Engineer: The site on this DUF3343 domain-containing protein from Bullifex sets positively charged side chains beside aromatic and aliphatic ones, so a binder has to accommodate both charge and a greasy surface. These are the sequences.

Target: MNKYIITFFSHYEALQARRVNKEGRLISVPRALSSSCGTAMEIFLDEINPTFNYEAIYIEDGNNYKKVY

Starting minibinder: NNELKAKAASMTLEEQIEDAEDLSKDLAESIEFLKKHTPSTGEMKKKLKELERLFKEFKKKQAKVPKEGAKGYVEARIAMDAALKFLKENFQ

Here is the predicted structure of the unmutated complex.
């Protein structure tokens, strides 16, 4: 089970991503990350296979984020 | 709106009600998130007020879906699509 943070180009795309993955939670973009849009999605999955439009996808590892997409 | 009519025709009444309710919950959560996490500027307040108005128009159409079936579902989806278009064009 991994914690992923997804950033988006717009809030609309965050909403669409959340509609595809209902287990996701809309959050403010963490201060450690930069994004075009202030809305991100937090989701816990064993593996992420994005079927939605996104800007970037990060995996949380300890106190750091590693970009994986 | 031939695509919406075709989609509605392929759905049961139960599916129409459930899909409309899912859309309602998603947009309601989006509105609440935006209210909590965006600056309360005059321009943002106007945008949120209009989005809420469009959401209310959707809710009026949604209420008719159980009675009107596919026809009601198509009308609710048109109203939802208008709200989503406004969201896409007016919020980042």
């Amino acid at each position: 089970m991994n914690k992923y943070i997804i950033t988006f180009f717009s809030h609309y795309e965050a909403l669409q991503a959340r509609r595809v993955n209902k287990e996701g939670r809309l959050i403010s973009v963490p201060r450690a990350l930069s994004s075009s849009c202030g809305t991100a999605m937090e989701i816990f999955l064993d593996e992420i296979n994005p079927t939605f439009n996104y800007e970037a996808i990060y995996i949380e590892d300890g106190n750091n984020y590693k970009k994986v997409y | 709106n031939n695509e919406l009519k075709a989609k509605a025709a392929s759905m049961t009444l139960e599916e129409q009600i459930e899909d409309a309710e899912d859309l309602s919950k998603d947009l309601a959560e989006s509105i609440e998130f935006l209210k909590k996490h965006t600056p309360s500027t005059g321009e943002m307040k106007k945008k949120l007020k209009e989005l809420e108005r469009l959401f209310k128009e959707f809710k009026k159409k949604q209420a008719k879906v159980p009675k009107e079936g596919a026809k009601g579902y198509v009308e609710a989806r048109i109203a939802m699509d208008a709200a989503l278009k406004f969201l896409k064009e007016n919020f980042q």

How do they meet?

Analyst: The binder's second helix runs from the target's Arg18, Arg19 and Lys22 across Leu15, His11 and a strand carrying Leu26 and Ile27. Its fourth helix reaches target His11 and Tyr12. However plausible, every structure and outcome here is computed, not measured.

Engineer: With that design as the baseline, what about changing the binder's glutamate 29 to aspartate and serine 30 to leucine?

Analyst: The mutant ranks worse. Asp29 keeps the salt bridge to target Arg18. Leu30 touches target Leu15 and Leu26 but gives up serine's hydrogen bond to His11, which binder Phe33 also stops contacting. Either mutation could be responsible.

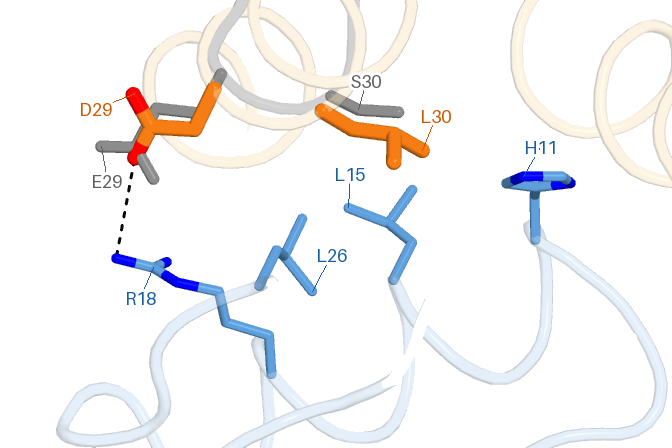
Leu30 and Asp29 near target His11, Leu15, Arg18 and Leu26, with old side chains gray, new ones orange and target residues blue. Only one of the repeated predictions is pictured each time, with dashes for its possible hydrogen bonds; a bond that most other predictions lack is treated as absent in the text.

Engineer: Phenylalanine 33 to tyrosine, with glutamine 92 to glycine?

Analyst: That ranks far worse, with no reliable placement on the target. Phe33 lies against target His11, Leu26, Ile27 and Thr39, where a hydroxyl may be hard to bury. Gln92's hydrogen bond to the target's Ser36 backbone is also at stake.

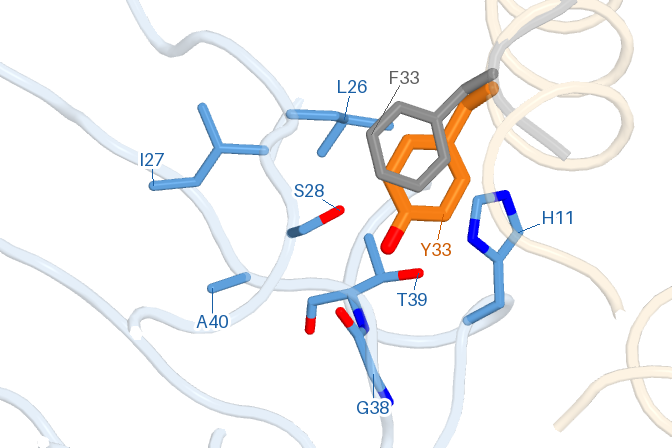
Tyr33 overlaid on the baseline pose, near target His11, Leu26, Ile27 and Thr39.

Engineer: Leucine 87 to methionine alone?

Analyst: It is a poorer predicted binder. Met87 retains leucine's contacts with target His11 and Tyr12 and adds Leu15, so the contacts don't explain the loss. Perhaps the more flexible chain costs more to hold still.

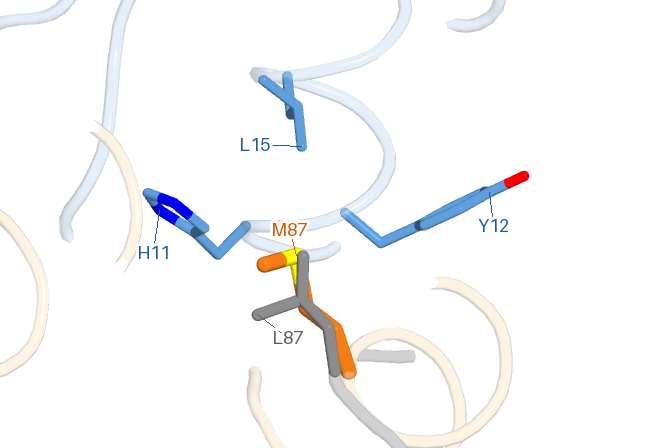
Met87 beside target His11, Tyr12 and Leu15.

Engineer: Serine 30 to methionine, plus glycine 72 to alanine?

Analyst: The pair is computed to be unfavorable. Position 72 has no lasting contact either way. Met30 rests against target His11 and Leu15 without serine's hydrogen bond, and binder Phe33 again loses His11, suggesting that a long residue at 30 crowds its neighbor.

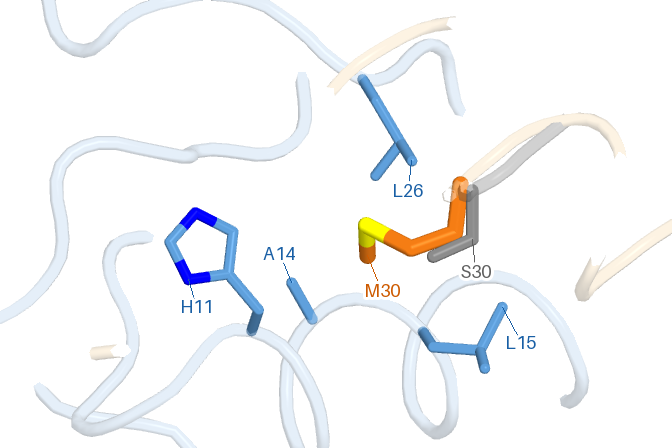
Met30 among target His11, Ala14, Leu15 and Leu26.

Engineer: How about aspartate 22 to tyrosine and leucine 34 to phenylalanine?

Analyst: This ranks worse. Phe34 meets target His11 as leucine does. Tyr22 leans on target Arg19 and Lys22, where aspartate only grazes Lys22, but binder Asp26 loses its salt bridge to that lysine. Trading an acid for a ring may suit this basic patch poorly.

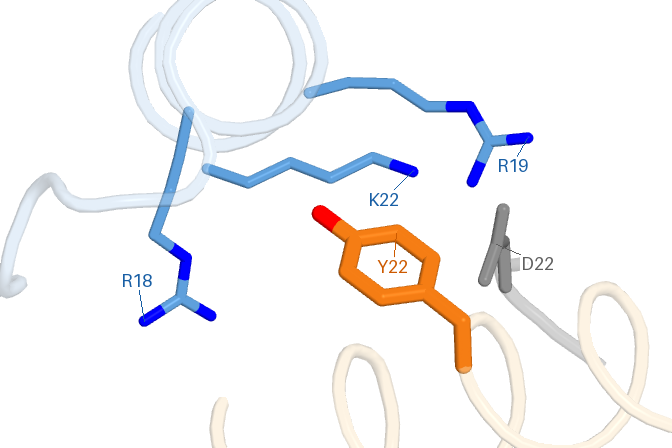
Tyr22 facing target Arg18, Arg19 and Lys22.

Engineer: Leucine 23 to proline, glutamate 29 to aspartate and leucine 87 to tyrosine?

Analyst: Together they are predicted to be severely damaging, and the pose becomes uncertain. Proline may disrupt the second helix, while tyrosine may be too bulky against target His11 and Tyr12.

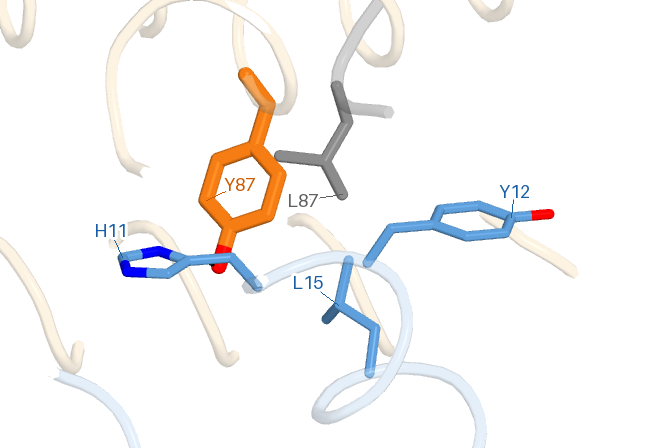
Tyr87 with target His11, Tyr12 and Leu15.

Engineer: Serine 30 to tryptophan, with phenylalanine 33 to tyrosine?

Analyst: The mutant ranks far worse and has no dependable docking arrangement. Both original residues contact target His11 from neighboring helical turns, so enlarging both plausibly overfills that space.

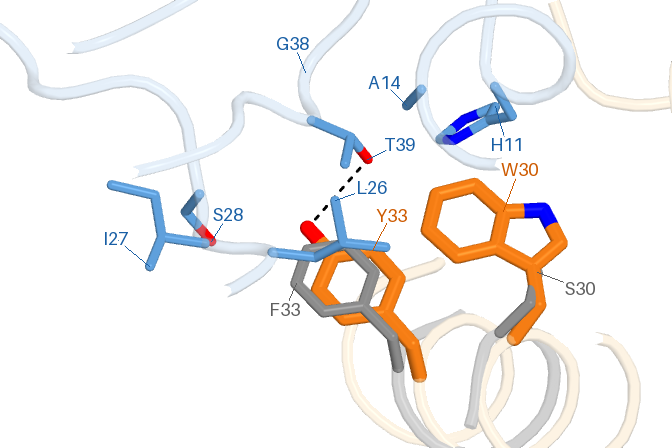
Trp30 and Tyr33 near target His11, Leu26, Ile27 and Thr39.

Engineer: Leucine 23 to glutamine, leucine 34 to alanine and phenylalanine 91 to histidine?

Analyst: This is a much poorer predicted binder, whose position is unresolved. In the baseline, Leu34 contacts target His11, while Leu23 and Phe91 just brush target Arg19 and Ser10. Removing so much hydrophobic surface could weaken the interface or the binder's own fold.

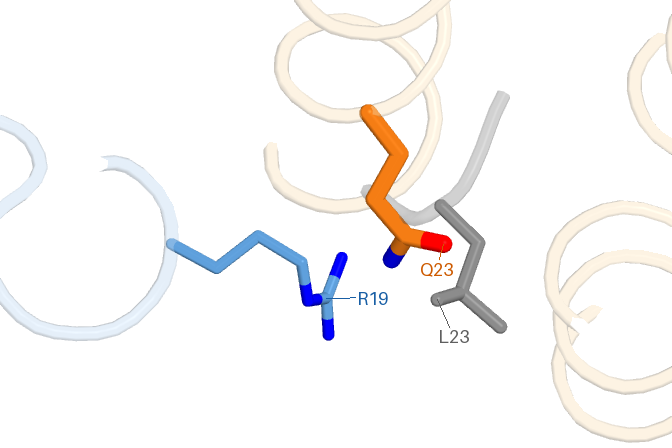
Gln23 with target Arg19.

Engineer: Leucine 23 to tyrosine and phenylalanine 33 to isoleucine?

Analyst: This ranks better and becomes the baseline. Tyr23 makes fuller contact with target Arg19. Ile33 keeps target His11, Ile27 and Thr39, exchanging Leu26 for Ser28 and Gly38. Binder Asp22 now pairs with target Arg18, Arg19 and Lys22, although binder Asp26 and Glu29 lose their bridges to Lys22 and Arg18, respectively. The interface seems to resettle, and neither mutation can take sole credit.

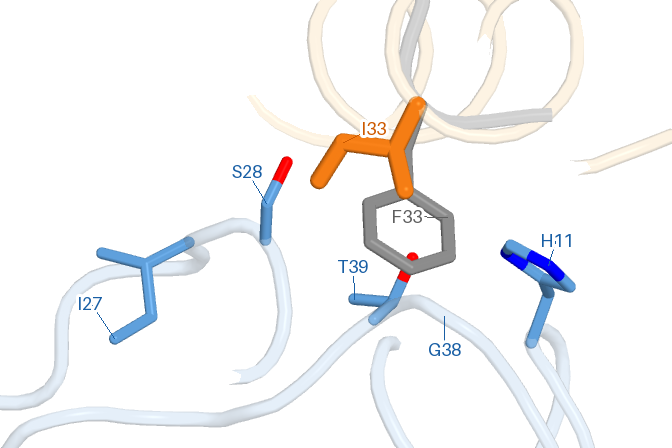
Ile33 near target His11, Ile27, Ser28, Gly38 and Thr39, with the earlier binder overlaid on the new pose.

Engineer: Then tyrosine 23 to arginine?

Analyst: It is predicted to be advantageous and is carried forward. Arg23 still lies against target Arg19, despite their like charges. Arginines can stack their flat ends, and the binder's nearby aspartates may offset the repulsion.

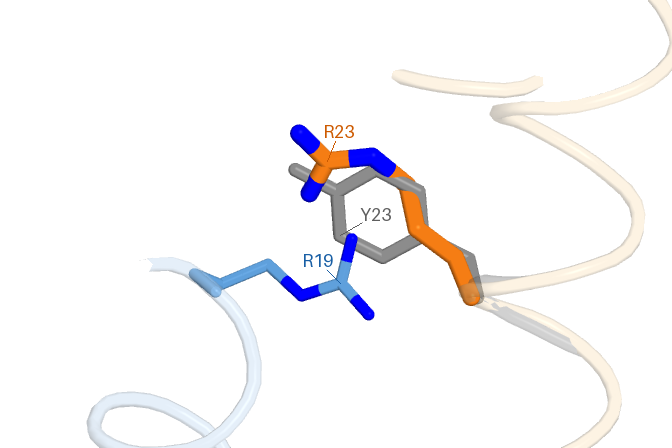
Arg23 alongside target Arg19.

Engineer: And arginine 23 to glutamine?

Analyst: That is predicted to destabilize the complex greatly. Gln23 hydrogen-bonds to target Arg19, but that arginine loses its salt bridges with binder Asp19, Asp22 and Asp26, pairing instead with binder Asp81 near Arg77. I infer that Arg23 helps hold it facing the second helix's acids.

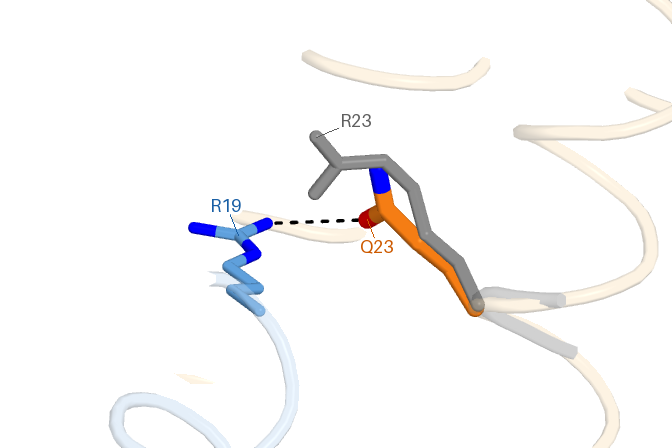
Gln23 next to target Arg19.

Engineer: Serine 30 to aspartate, with isoleucine 33 to phenylalanine?

Analyst: These rank far worse, leaving no trustworthy pose. Aspartate would put a charge beside target Leu15, where shedding water is probably costly. Phenylalanine also replaces isoleucine's fit around target Ser28 and Gly38, so the cause is ambiguous.

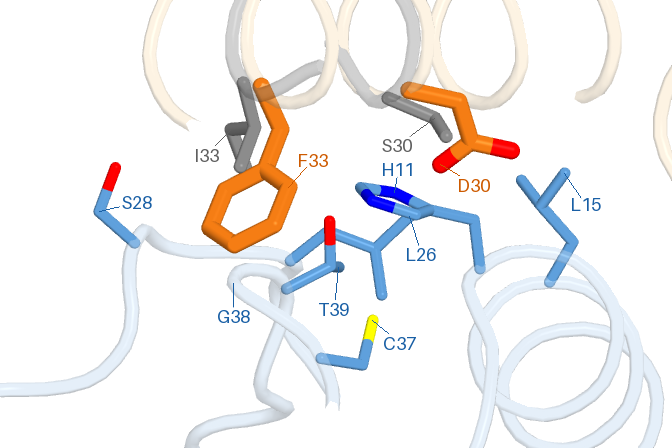
Asp30 and Phe33 overlaid on the baseline pose, near target His11, Leu15, Ser28 and Gly38.

Engineer: Glutamate 29 to methionine, leucine 34 to threonine and leucine 87 to histidine?

Analyst: The combination is computed to be highly unfavorable. Met29 preserves contact with target Leu26, and His87 with His11, but Thr34 scarcely reaches His11. Binder Ser30, Ile33 and Lys88 lose target Leu15, Gly38 and Tyr12, respectively. Polar replacements for the leucines may loosen this whole region.

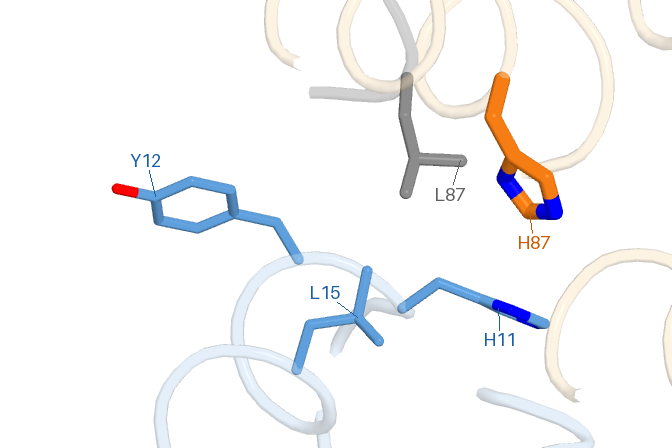
His87 near target His11, Tyr12 and Leu15.

Engineer: Aspartate 22 to glutamate and isoleucine 33 to phenylalanine?

Analyst: That is a far poorer predicted binder. Glu22 bridges target Arg19 and Lys22 instead of Arg18 and Arg19. Phe33 regains its original contacts at the expense of target Ser28 and Gly38, and binder Asp26 and Glu29 leave target Leu26. New salt bridges form elsewhere, but apparently cannot compensate for the altered packing.

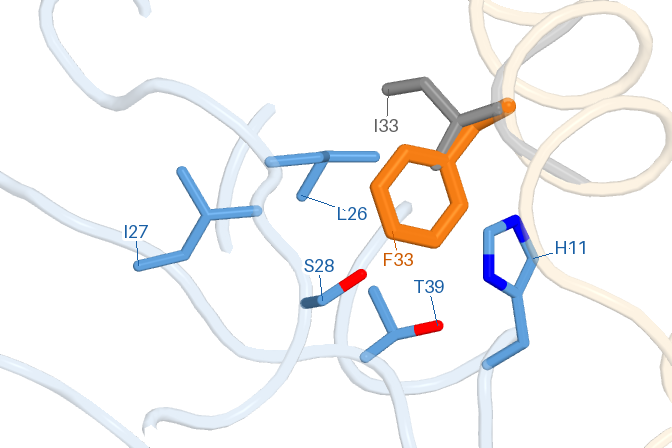
Phe33 near target His11, Leu26, Ile27, Ser28 and Thr39, with the earlier binder overlaid on the new pose.

Engineer: Serine 10 to glycine, serine 30 to valine and glutamine 92 to asparagine?

Analyst: This mutant ranks better and is the new baseline. Val30 replaces the hydrogen bond to target His11 with nonpolar contact and keeps Leu15, perhaps fitting because it is compact. Asn92 retains the backbone hydrogen bond with target His11 and adds one to Ser36's backbone. Position 10 has no persistent target contact. The individual contributions remain unknown.

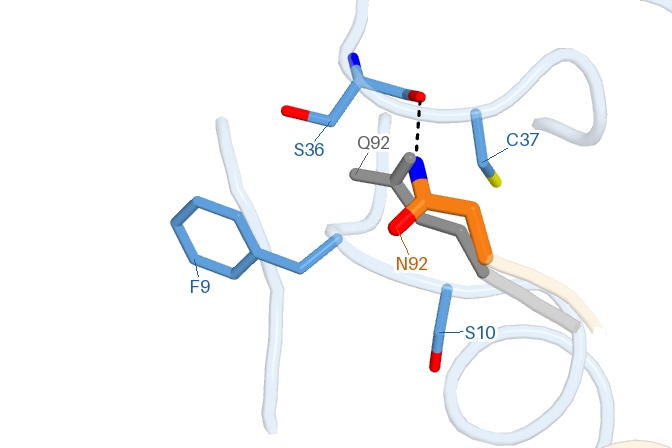
Asn92 near target Phe9, Ser10, Ser36 and Cys37.

Engineer: Aspartate 22 to glutamine, with leucine 84 to alanine?

Analyst: They are predicted to destabilize the complex substantially. Ala84 still touches target Tyr12, though it is much smaller. Gln22 hydrogen-bonds to target Arg18 but cannot reproduce aspartate's salt bridges with Arg18, Arg19 and Lys22, and binder Asp19 loses Arg19 too. The missing charge is a likely contributor.

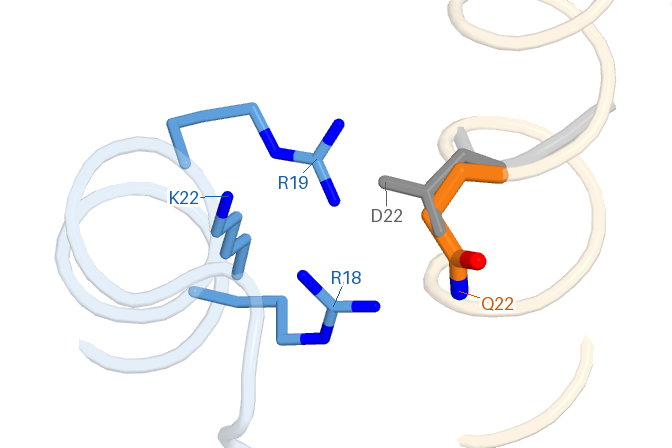
Gln22 facing target Arg18, Arg19 and Lys22.

Engineer: Aspartate 26 to serine and lysine 88 to aspartate?

Analyst: This ranks far worse. Ser26 only skims the target, forfeiting salt bridges to Arg18 and Arg19. Asp88 lacks lysine's long chain and leaves target Tyr12. Binder Asp22 also loses target Arg19, and Asn92 its backbone bond with His11, so both ends of the interface appear to suffer.

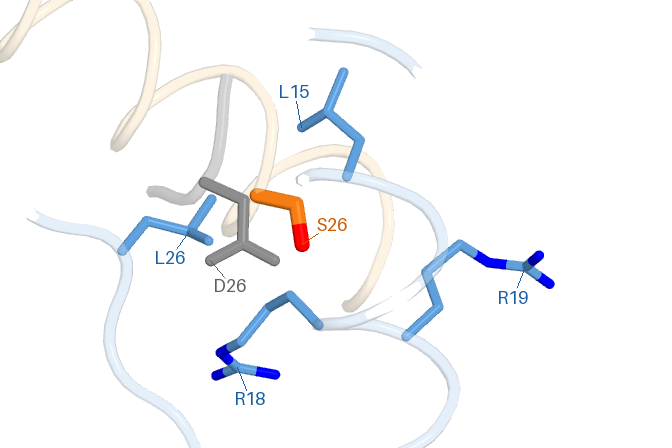
Ser26 near target Leu15, Arg18, Arg19 and Leu26.

Engineer: Which design comes out best overall?

Analyst: The one carrying Gly10, Arg23, Val30, Ile33 and Asn92. It ranks far better than the start, with a confidently predicted interface.

Its sequence: NNELKAKAAGMTLEEQIEDAEDRSKDLAEVIEILKKHTPSTGEMKKKLKELERLFKEFKKKQAKVPKEGAKGYVEARIAMDAALKFLKENFN

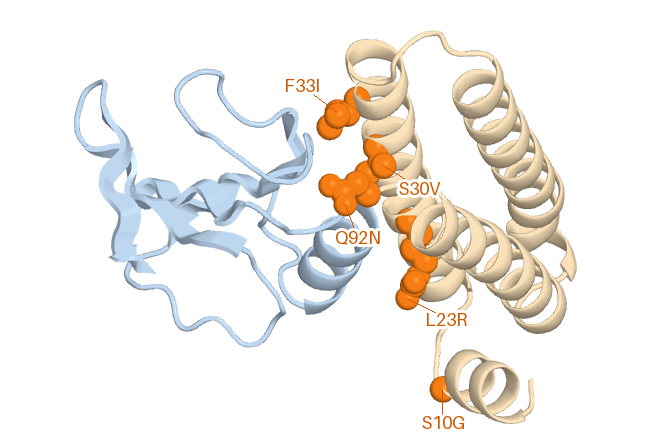
The final complex, with the target pale blue, the binder pale orange and side chains that differ from the start as orange spheres.

Engineer: So what does this target want from a binder?

Analyst: The predictions favor aspartates at binder positions 19, 22 and 26 facing the target's Arg18, Arg19 and Lys22, with Arg23 lying against Arg19. They favor compact, branched hydrophobic residues farther along: Val30 against target His11 and Leu15, and Ile33 against Ile27, Ser28 and Thr39. Binder Leu34 and Leu87 cover target His11, Leu84 and Lys88 meet Tyr12, and Asn92 hydrogen-bonds to the target's backbone.

They disfavor glutamine at 23 and methionine at 87, each examined alone. Less certainly, since these mutations come in combinations, they argue against removing the acids at 22 or 26, bulk or charge at 30, aromatic rings at 33, and small or polar replacements for the interface leucines.